User: How can a helical minibinder cover a patch where aromatic rings and prolines sit among charged side chains and exposed backbone? The target is a bacterial DUF3795 domain-containing protein.

Target: MDYKKLTSPCGIDCFNCEAYEKNITEEMQAYLAKVLKKSKEDVMCKGCRIQGRCVLYPFPCEILECAKTKVVEFCFECCEFPCEKLNPCVDKAEKYPHNLKVYNLCKISRIGVDKWAEEAKQIRETYYKGKFTIGRGSCQGPKRINNKLNERG

Starting binder: QSIENIKMRVESDLVILEFVRMKIASTTSPRLKKSFEKMFRGAQKEIAIYMKLLLENEDFRKSEEGRRIIRKYMRKGGLADNPVLIELLAQ

Modelled complex:
């Protein structure tokens, strides 16, 4: 598995995402198609780098576009890292933990993506109390879409 | 909320704080320095929130391991003089 291609520039482990094409269940696919008003095919994610966007949101990803424009593979390569687009420090810690992306990026920068990938599932499960949390790792999406996804988890 | 979950969230913010601390020391841009200083203060505030949650767990707060971990987080987080955390730890 090419973990570099399946890890977003913003530090999301796409290979562990519930919407990832190799992880998605038929039940989840039907649910996402319904709530997002998309076909079952369109809610199956191939990873943010391959898709060029997040399948869970109806708009382009600002971070993917920024990474492309700045010619960086990961956001930690940018001199402005950690930047506000990553939403690293908001007073929402009690309800919406948002700093896992920056944590992952810092770890990837230190030990590399392949070593980090070995721990990524446990990091995600510990950080979110072992619950599935589609959409909780992004502060870029509209609040209405995030609320729909958060109500499931 | 599990102790392990809260500890992971504190440790993630400490990693961010350490990185931002280095950026503040090395950047020559006044705009970026001001931005990083804001992020430093934000990370400290989040760490303090999570530490209050850890201190609400009586068994953790009173255990030798728990107390050692809290003191480490206060030191690394630049919160050694925080009066609320000092008072809660003293209970």
């Amino acid at each position: 598995m090419d973990y570099k291609k399946l890890t977003s520039p913003c530090g999301i482990d796409c290979f562990n995402c519930e919407a990832y094409e190799k992880n998605i269940t038929e039940e989840m696919q039907a649910y996402l198609a319904k709530v997002l008003k998309k076909s079952k095919e369109d809610v199956m994610c191939k990873g943010c780098r391959i898709q060029g966007r997040c399948v869970l949101y109806p708009f382009p990803c600002e971070i993917l576009e920024c990474a492309k424009t700045k010619v960086v593979e990961f956001c930690f390569e940018c001199c402005e890292f950690p930047c506000e687009k990553l939403n690293p420090c908001v007073d929402k810690a009690e309800k919406y933990p948002h700093n896992l992306k920056v944590y992952n990026l810092c770890k990837i920068s230190r030990i590399g993506v392949d070593k980090w990938a070995e721990e990524a599932k446990q990091i995600r499960e510990t950080y979110y109390k072992g619950k599935f949390t589609i959409g909780r790792g992004s502060c870029q999406g509209p609040k209405r879409i995030n609320n729909k996804l958060n109500e499931r988890g | 909320q599990s102790i392990e979950n809260i500890k992971m969230r504190v440790e993630s913010d400490l990693v961010i704080l350490e990185f931002v601390r280095m950026k503040i020391a090395s950047t020559t841009s006044p705009r970026l320095k001001k931005s990083f200083e804001k992020m430093f203060r934000g990370a400290q505030k989040e760490i303090a929130i999570y530490m209050k949650l850890l201190l609400e767990n009586e068994d953790f707060r009173k255990s030798e391991e728990g107390r050692r971990i809290i003191r480490k987080y206060m030191r690394k987080g630049g919160l050694a003089d925080n009066p609320v955390l000092i008072e809660l730890l003293a209970q």

Model: It has to bury nonpolar surface without stranding polar groups away from water or a partner. Here binder helices 1 and 2 face the site. All structures and effects on binding in this ranked series come from computation, not measurement. Each design is compared with the running best, initially the starting binder.

User: What does M39E do in helix 2?

Model: M39E is predicted to be damaging. Methionine lies against target P82, C83, E84 and P88. With glutamate, the binder sits differently, forming a salt bridge to target K95 and a hydrogen bond to Y96. The original, partly acidic patch probably disfavors a negative charge. M39 stays.

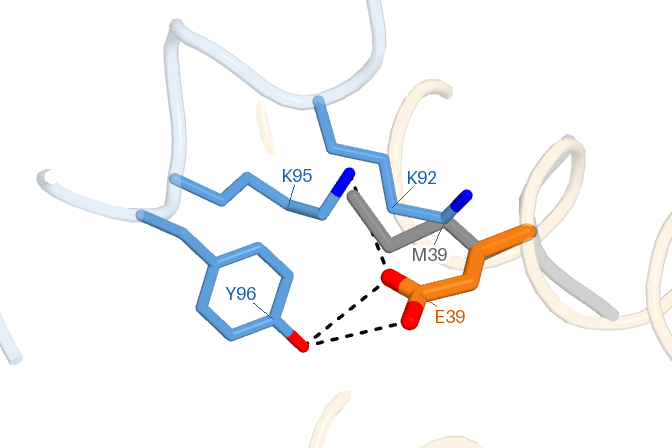
M39E near target K92, K95 and Y96 (blue), with the old side chain gray, the new one orange and the old binder laid onto the new pose. Each close-up shows one of several predicted models, with close polar atoms joined by dashes; the discussion ignores those that don't recur across predictions.

User: And F36W, on the same helix?

Model: F36W is predicted to be advantageous and becomes the running best. Phenylalanine rests on target E80 and P82. Tryptophan keeps the E80 contact and hydrogen-bonds to the P82 backbone. Its ring NH, which phenylalanine lacks, plausibly outweighs losses elsewhere, including binder K45's salt bridge to target D91.

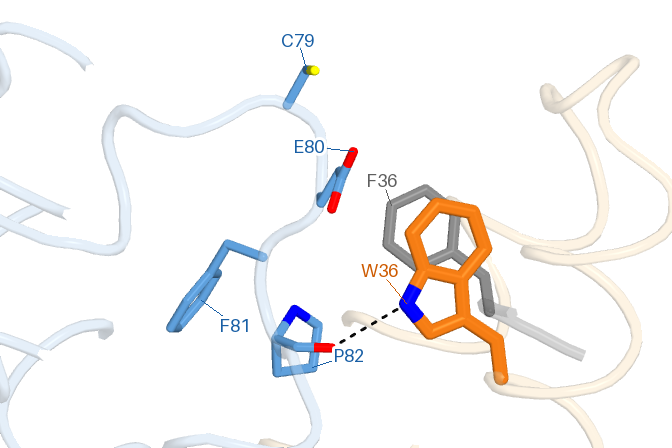
F36W beside target C79, E80, F81 and P82.

User: What about M39E with W36 present?

Model: The mutation is again predicted to be damaging. Methionine's packing around target P82 gives way to a different pose, with glutamate against target K92, K95 and Y96. Tryptophan apparently cannot hold the original arrangement, and M39 is retained.

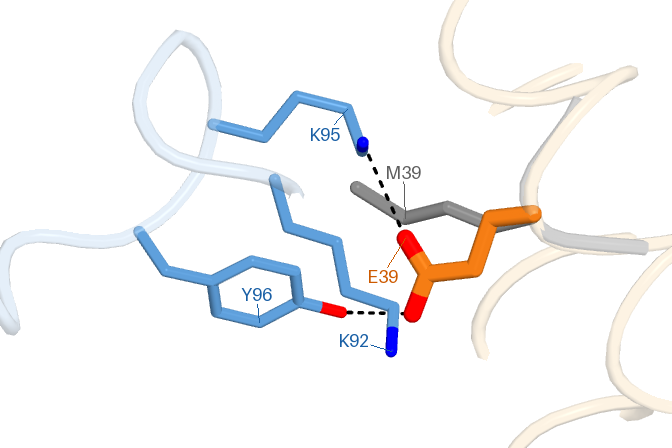
M39E with target K92, K95 and Y96, the old binder overlaid on the new pose.

User: How does S12K fare in helix 1?

Model: S12K is predicted to be tolerated, with no clear change. Serine touches target Y103 and hydrogen-bonds to the N99 backbone. Lysine lies along target Y103 and Y127, but both that bond and binder D13's bond to target N99 disappear. Gains and losses may cancel, and the running best keeps serine.

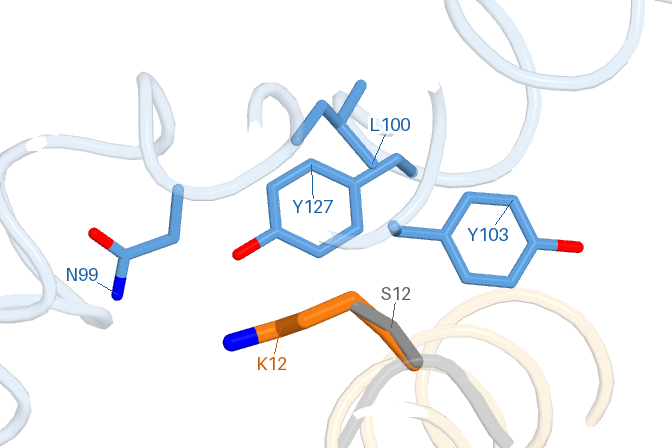
S12K among target N99, L100, Y103 and Y127.

User: And S12V?

Model: S12V is predicted to be advantageous. Valine gives up serine's hydrogen bond but nestles among target N99, L100, Y103 and Y127, while binder M8 gains contact with target I123. A compact nonpolar group seems to fill this tyrosine-lined space well. V12 joins W36 in the running best.

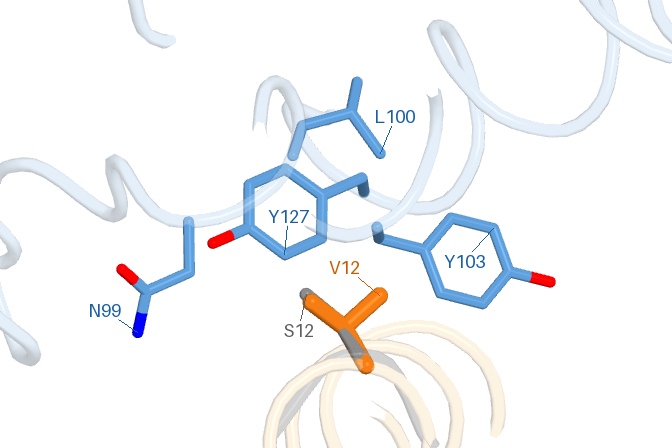
S12V among target N99, L100, Y103 and Y127.

User: What happens with I16D, one turn along?

Model: I16D is predicted to be severely damaging. Isoleucine sits against target N99 and V102, whereas aspartate only grazes P88 and V102. The binder shifts, and its V12 loses target N99 and L100. A short, charged group probably cannot replace that nonpolar packing, so I16 stays.

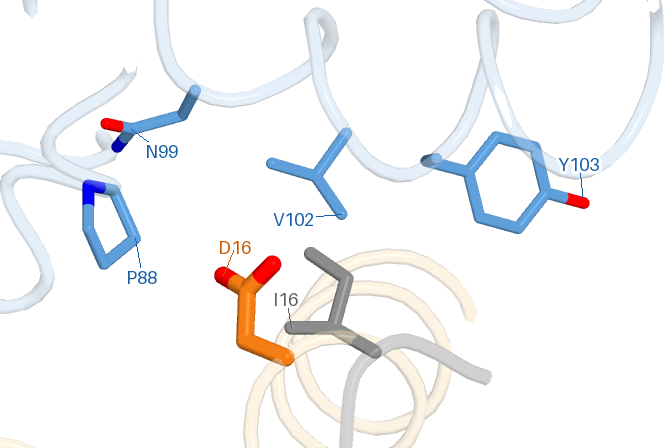
I16D near target P88, N99, V102 and Y103.

User: What about R9E, also in helix 1?

Model: This charge reversal is predicted to be strongly damaging and is dropped. Arginine lies against target P97 and Y127 and hydrogen-bonds to the Y127 backbone. Glutamate still touches and bonds to Y127 but loses P97, and binder E46 and Y50 each lose a hydrogen bond. Shorter reach, opposite charge or both may be responsible.

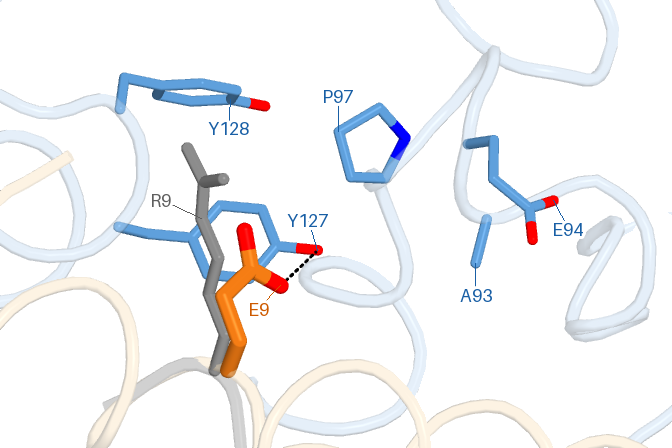
R9E with target A93, E94, P97, Y127 and Y128.

User: And S2I, in the loop before helix 1?

Model: S2I is predicted to be neutral. Serine only brushes target K129, and isoleucine finds no lasting partner, so little seems to be at stake. The running best is unchanged.

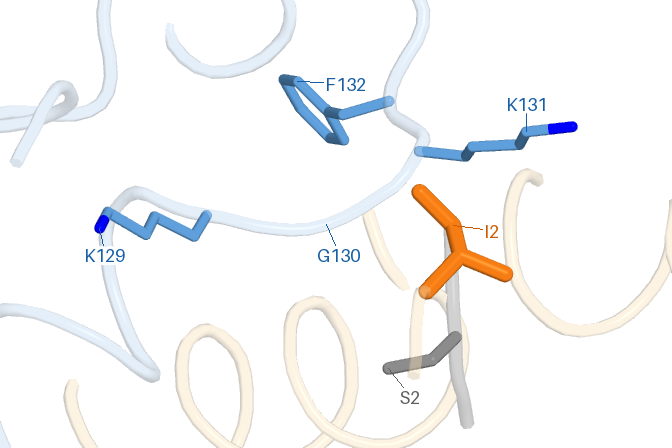
S2I near target K129, G130, K131 and F132.

User: What does I16W do?

Model: I16W is predicted to be highly damaging. Tryptophan keeps target V102 and reaches P82, N87 and P88, but loses N99. The binder moves, pulling its R9 off target P97 and its V12 off target N99 and L100. The ring is probably too bulky, making new contacts at its neighbors' expense. Isoleucine remains.

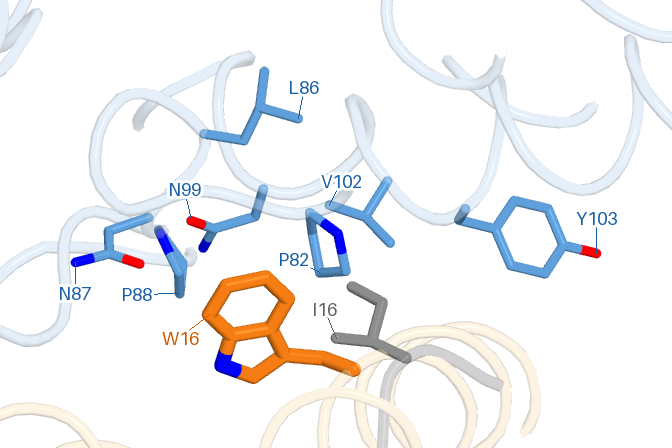
I16W with target residues including P82, N87, P88, N99 and V102.

User: How about W36H?

Model: W36H is predicted to be damaging, so tryptophan stays. Histidine preserves the contact and backbone hydrogen bond with target P82 but no longer covers E80 and F81. This suggests that tryptophan's broad ring matters alongside its NH.

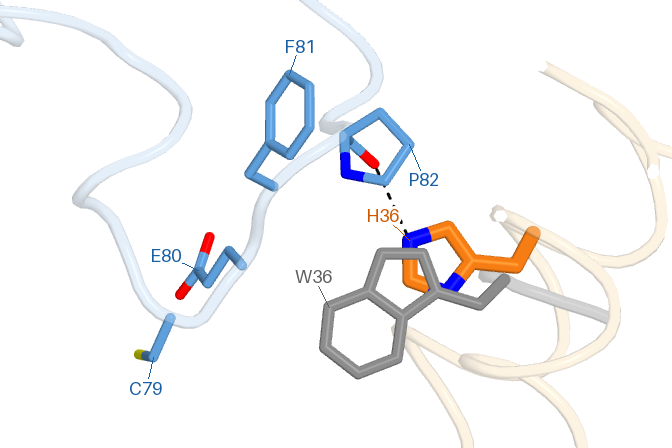
W36H beside target C79, E80, F81 and P82.

User: And M39E with both V12 and W36 present?

Model: Here M39E is predicted to be severely damaging and is discarded. Methionine's contacts with target P82, C83 and E84 give way to glutamate against C89. In the shifted pose, binder R9, D13 and V20 lose contacts too, so the disturbance reaches the other helix.

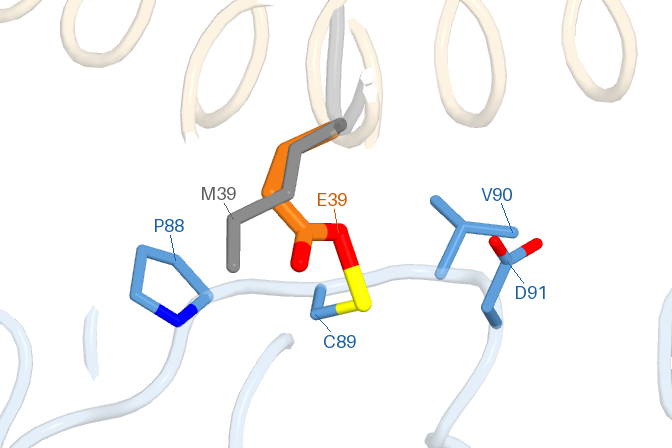
M39E near target P88, C89, V90 and D91, the old binder overlaid on the new pose.

User: What does A90K do in helix 5?

Model: A90K is predicted to be tolerated, without benefit. Neither alanine nor lysine keeps in touch with the target, which likely explains the indifference. The running best retains alanine.

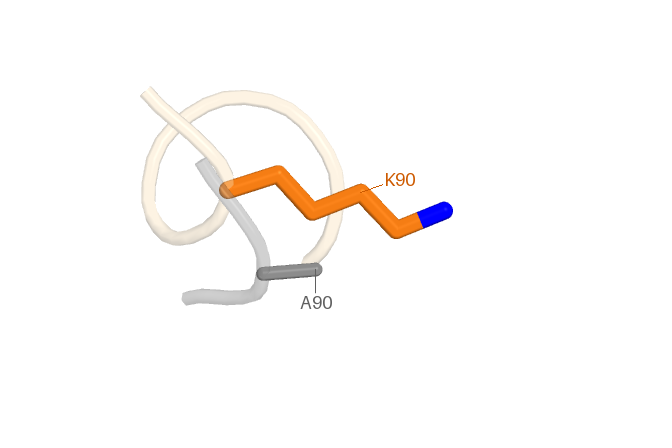
A90K, with no target residue close enough to draw.

User: What about V12R?

Model: V12R is predicted to be strongly damaging. Arginine keeps target Y103 and Y127 and reaches H98, but loses valine's contacts with N99 and L100. Binder D13 and I16 also let go of target N99. Since lysine roughly matches serine here, poor fit and lost valine packing are likelier causes than positive charge alone. V12 stays.

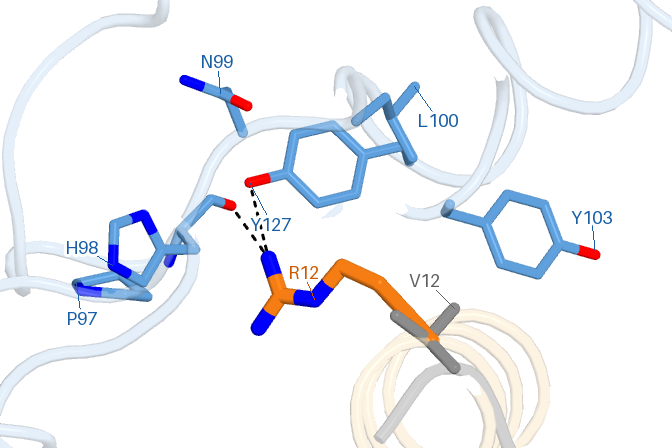
V12R among target P97, H98, N99, L100, Y103 and Y127.

User: And I49V in helix 2?

Model: The smaller side chain is predicted to be neutral. Isoleucine touches target E94, while valine touches I134 instead, perhaps an even exchange. The mutation is not carried forward.

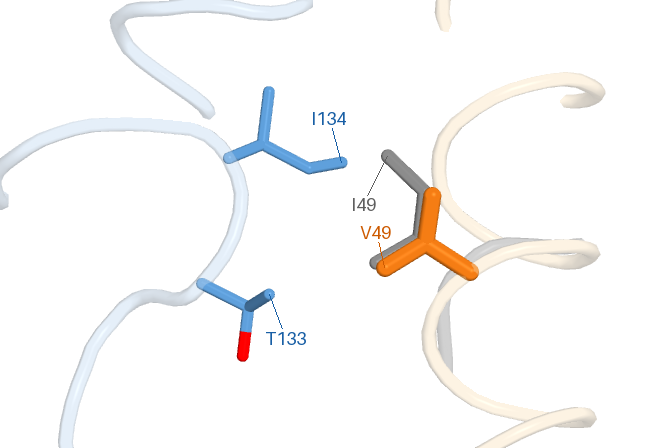
I49V near target T133 and I134, the old binder overlaid on the new pose.

User: How does R9K fare?

Model: R9K is predicted to be tolerated, about level with the running best, which keeps arginine. Lysine lacks the hydrogen bond to the target Y127 backbone but still lies against P97 and Y127. Set beside R9E, this suggests that a long, positive side chain matters more than that bond.

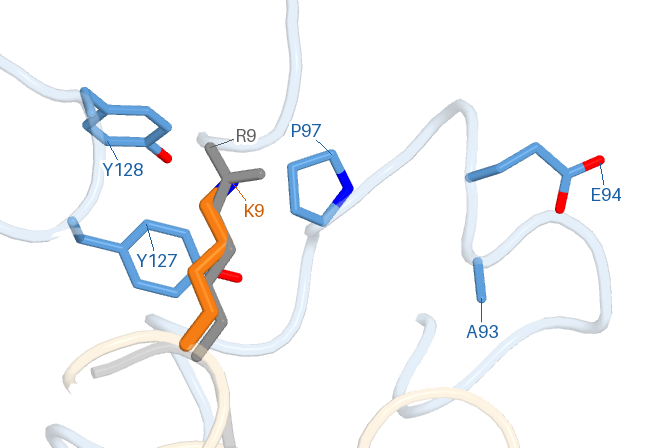
R9K with target A93, E94, P97, Y127 and Y128.

User: And M39K?

Model: M39K is predicted to be highly damaging and is not kept. Lysine loses methionine's hold on target P82, C83 and E84 and merely skims P88. The binder shifts, costing its N5, R9 and V20 contacts. With both charges faring poorly, the position appears to need uncharged packing, despite the acidic target E84 nearby.

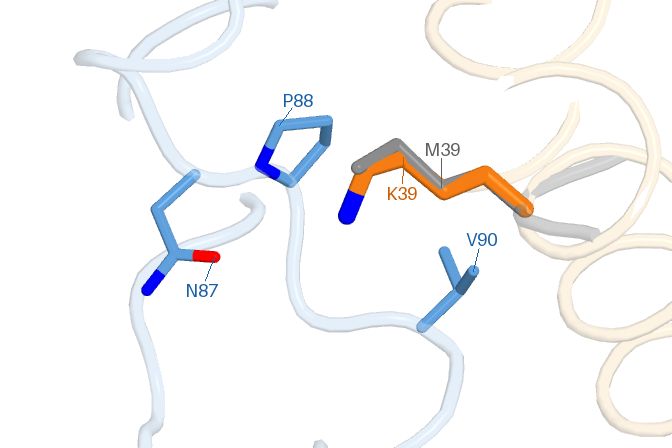
M39K near target N87, P88 and V90, the old binder overlaid on the new pose.

User: Which design is best overall, and what does this target want?

Model: The best carries S12V and F36W. It is predicted to bind far better than the start, with a confidently modelled interface.

Final binder: QSIENIKMRVEVDLVILEFVRMKIASTTSPRLKKSWEKMFRGAQKEIAIYMKLLLENEDFRKSEEGRRIIRKYMRKGGLADNPVLIELLAQ

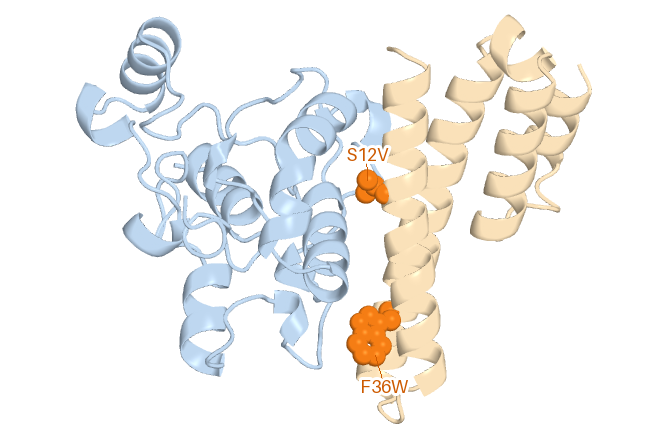
The final complex, with the target pale blue, the binder pale orange and the side chains changed by S12V and F36W as orange spheres.

On binder helix 1, the predictions favor compact, nonpolar valine at 12 against target L100, Y103 and Y127, medium-sized isoleucine at 16 against target N99 and V102, and arginine or lysine at 9 along target P97 and Y127. On helix 2, they favor tryptophan at 36, covering target E80 to P82 while donating a backbone hydrogen bond, and uncharged methionine at 39 against target P82 to E84.

Binder M8, V15 and F19 add packing, and N5, D13, K23, E46 and Y50 add hydrogen bonds, though no mutation tests them. The changes at binder positions 2, 49 and 90 make little difference. The predictions favor avoiding either charge at 39, aspartate or tryptophan at 16, arginine at 12, glutamate at 9 and a smaller ring at 36.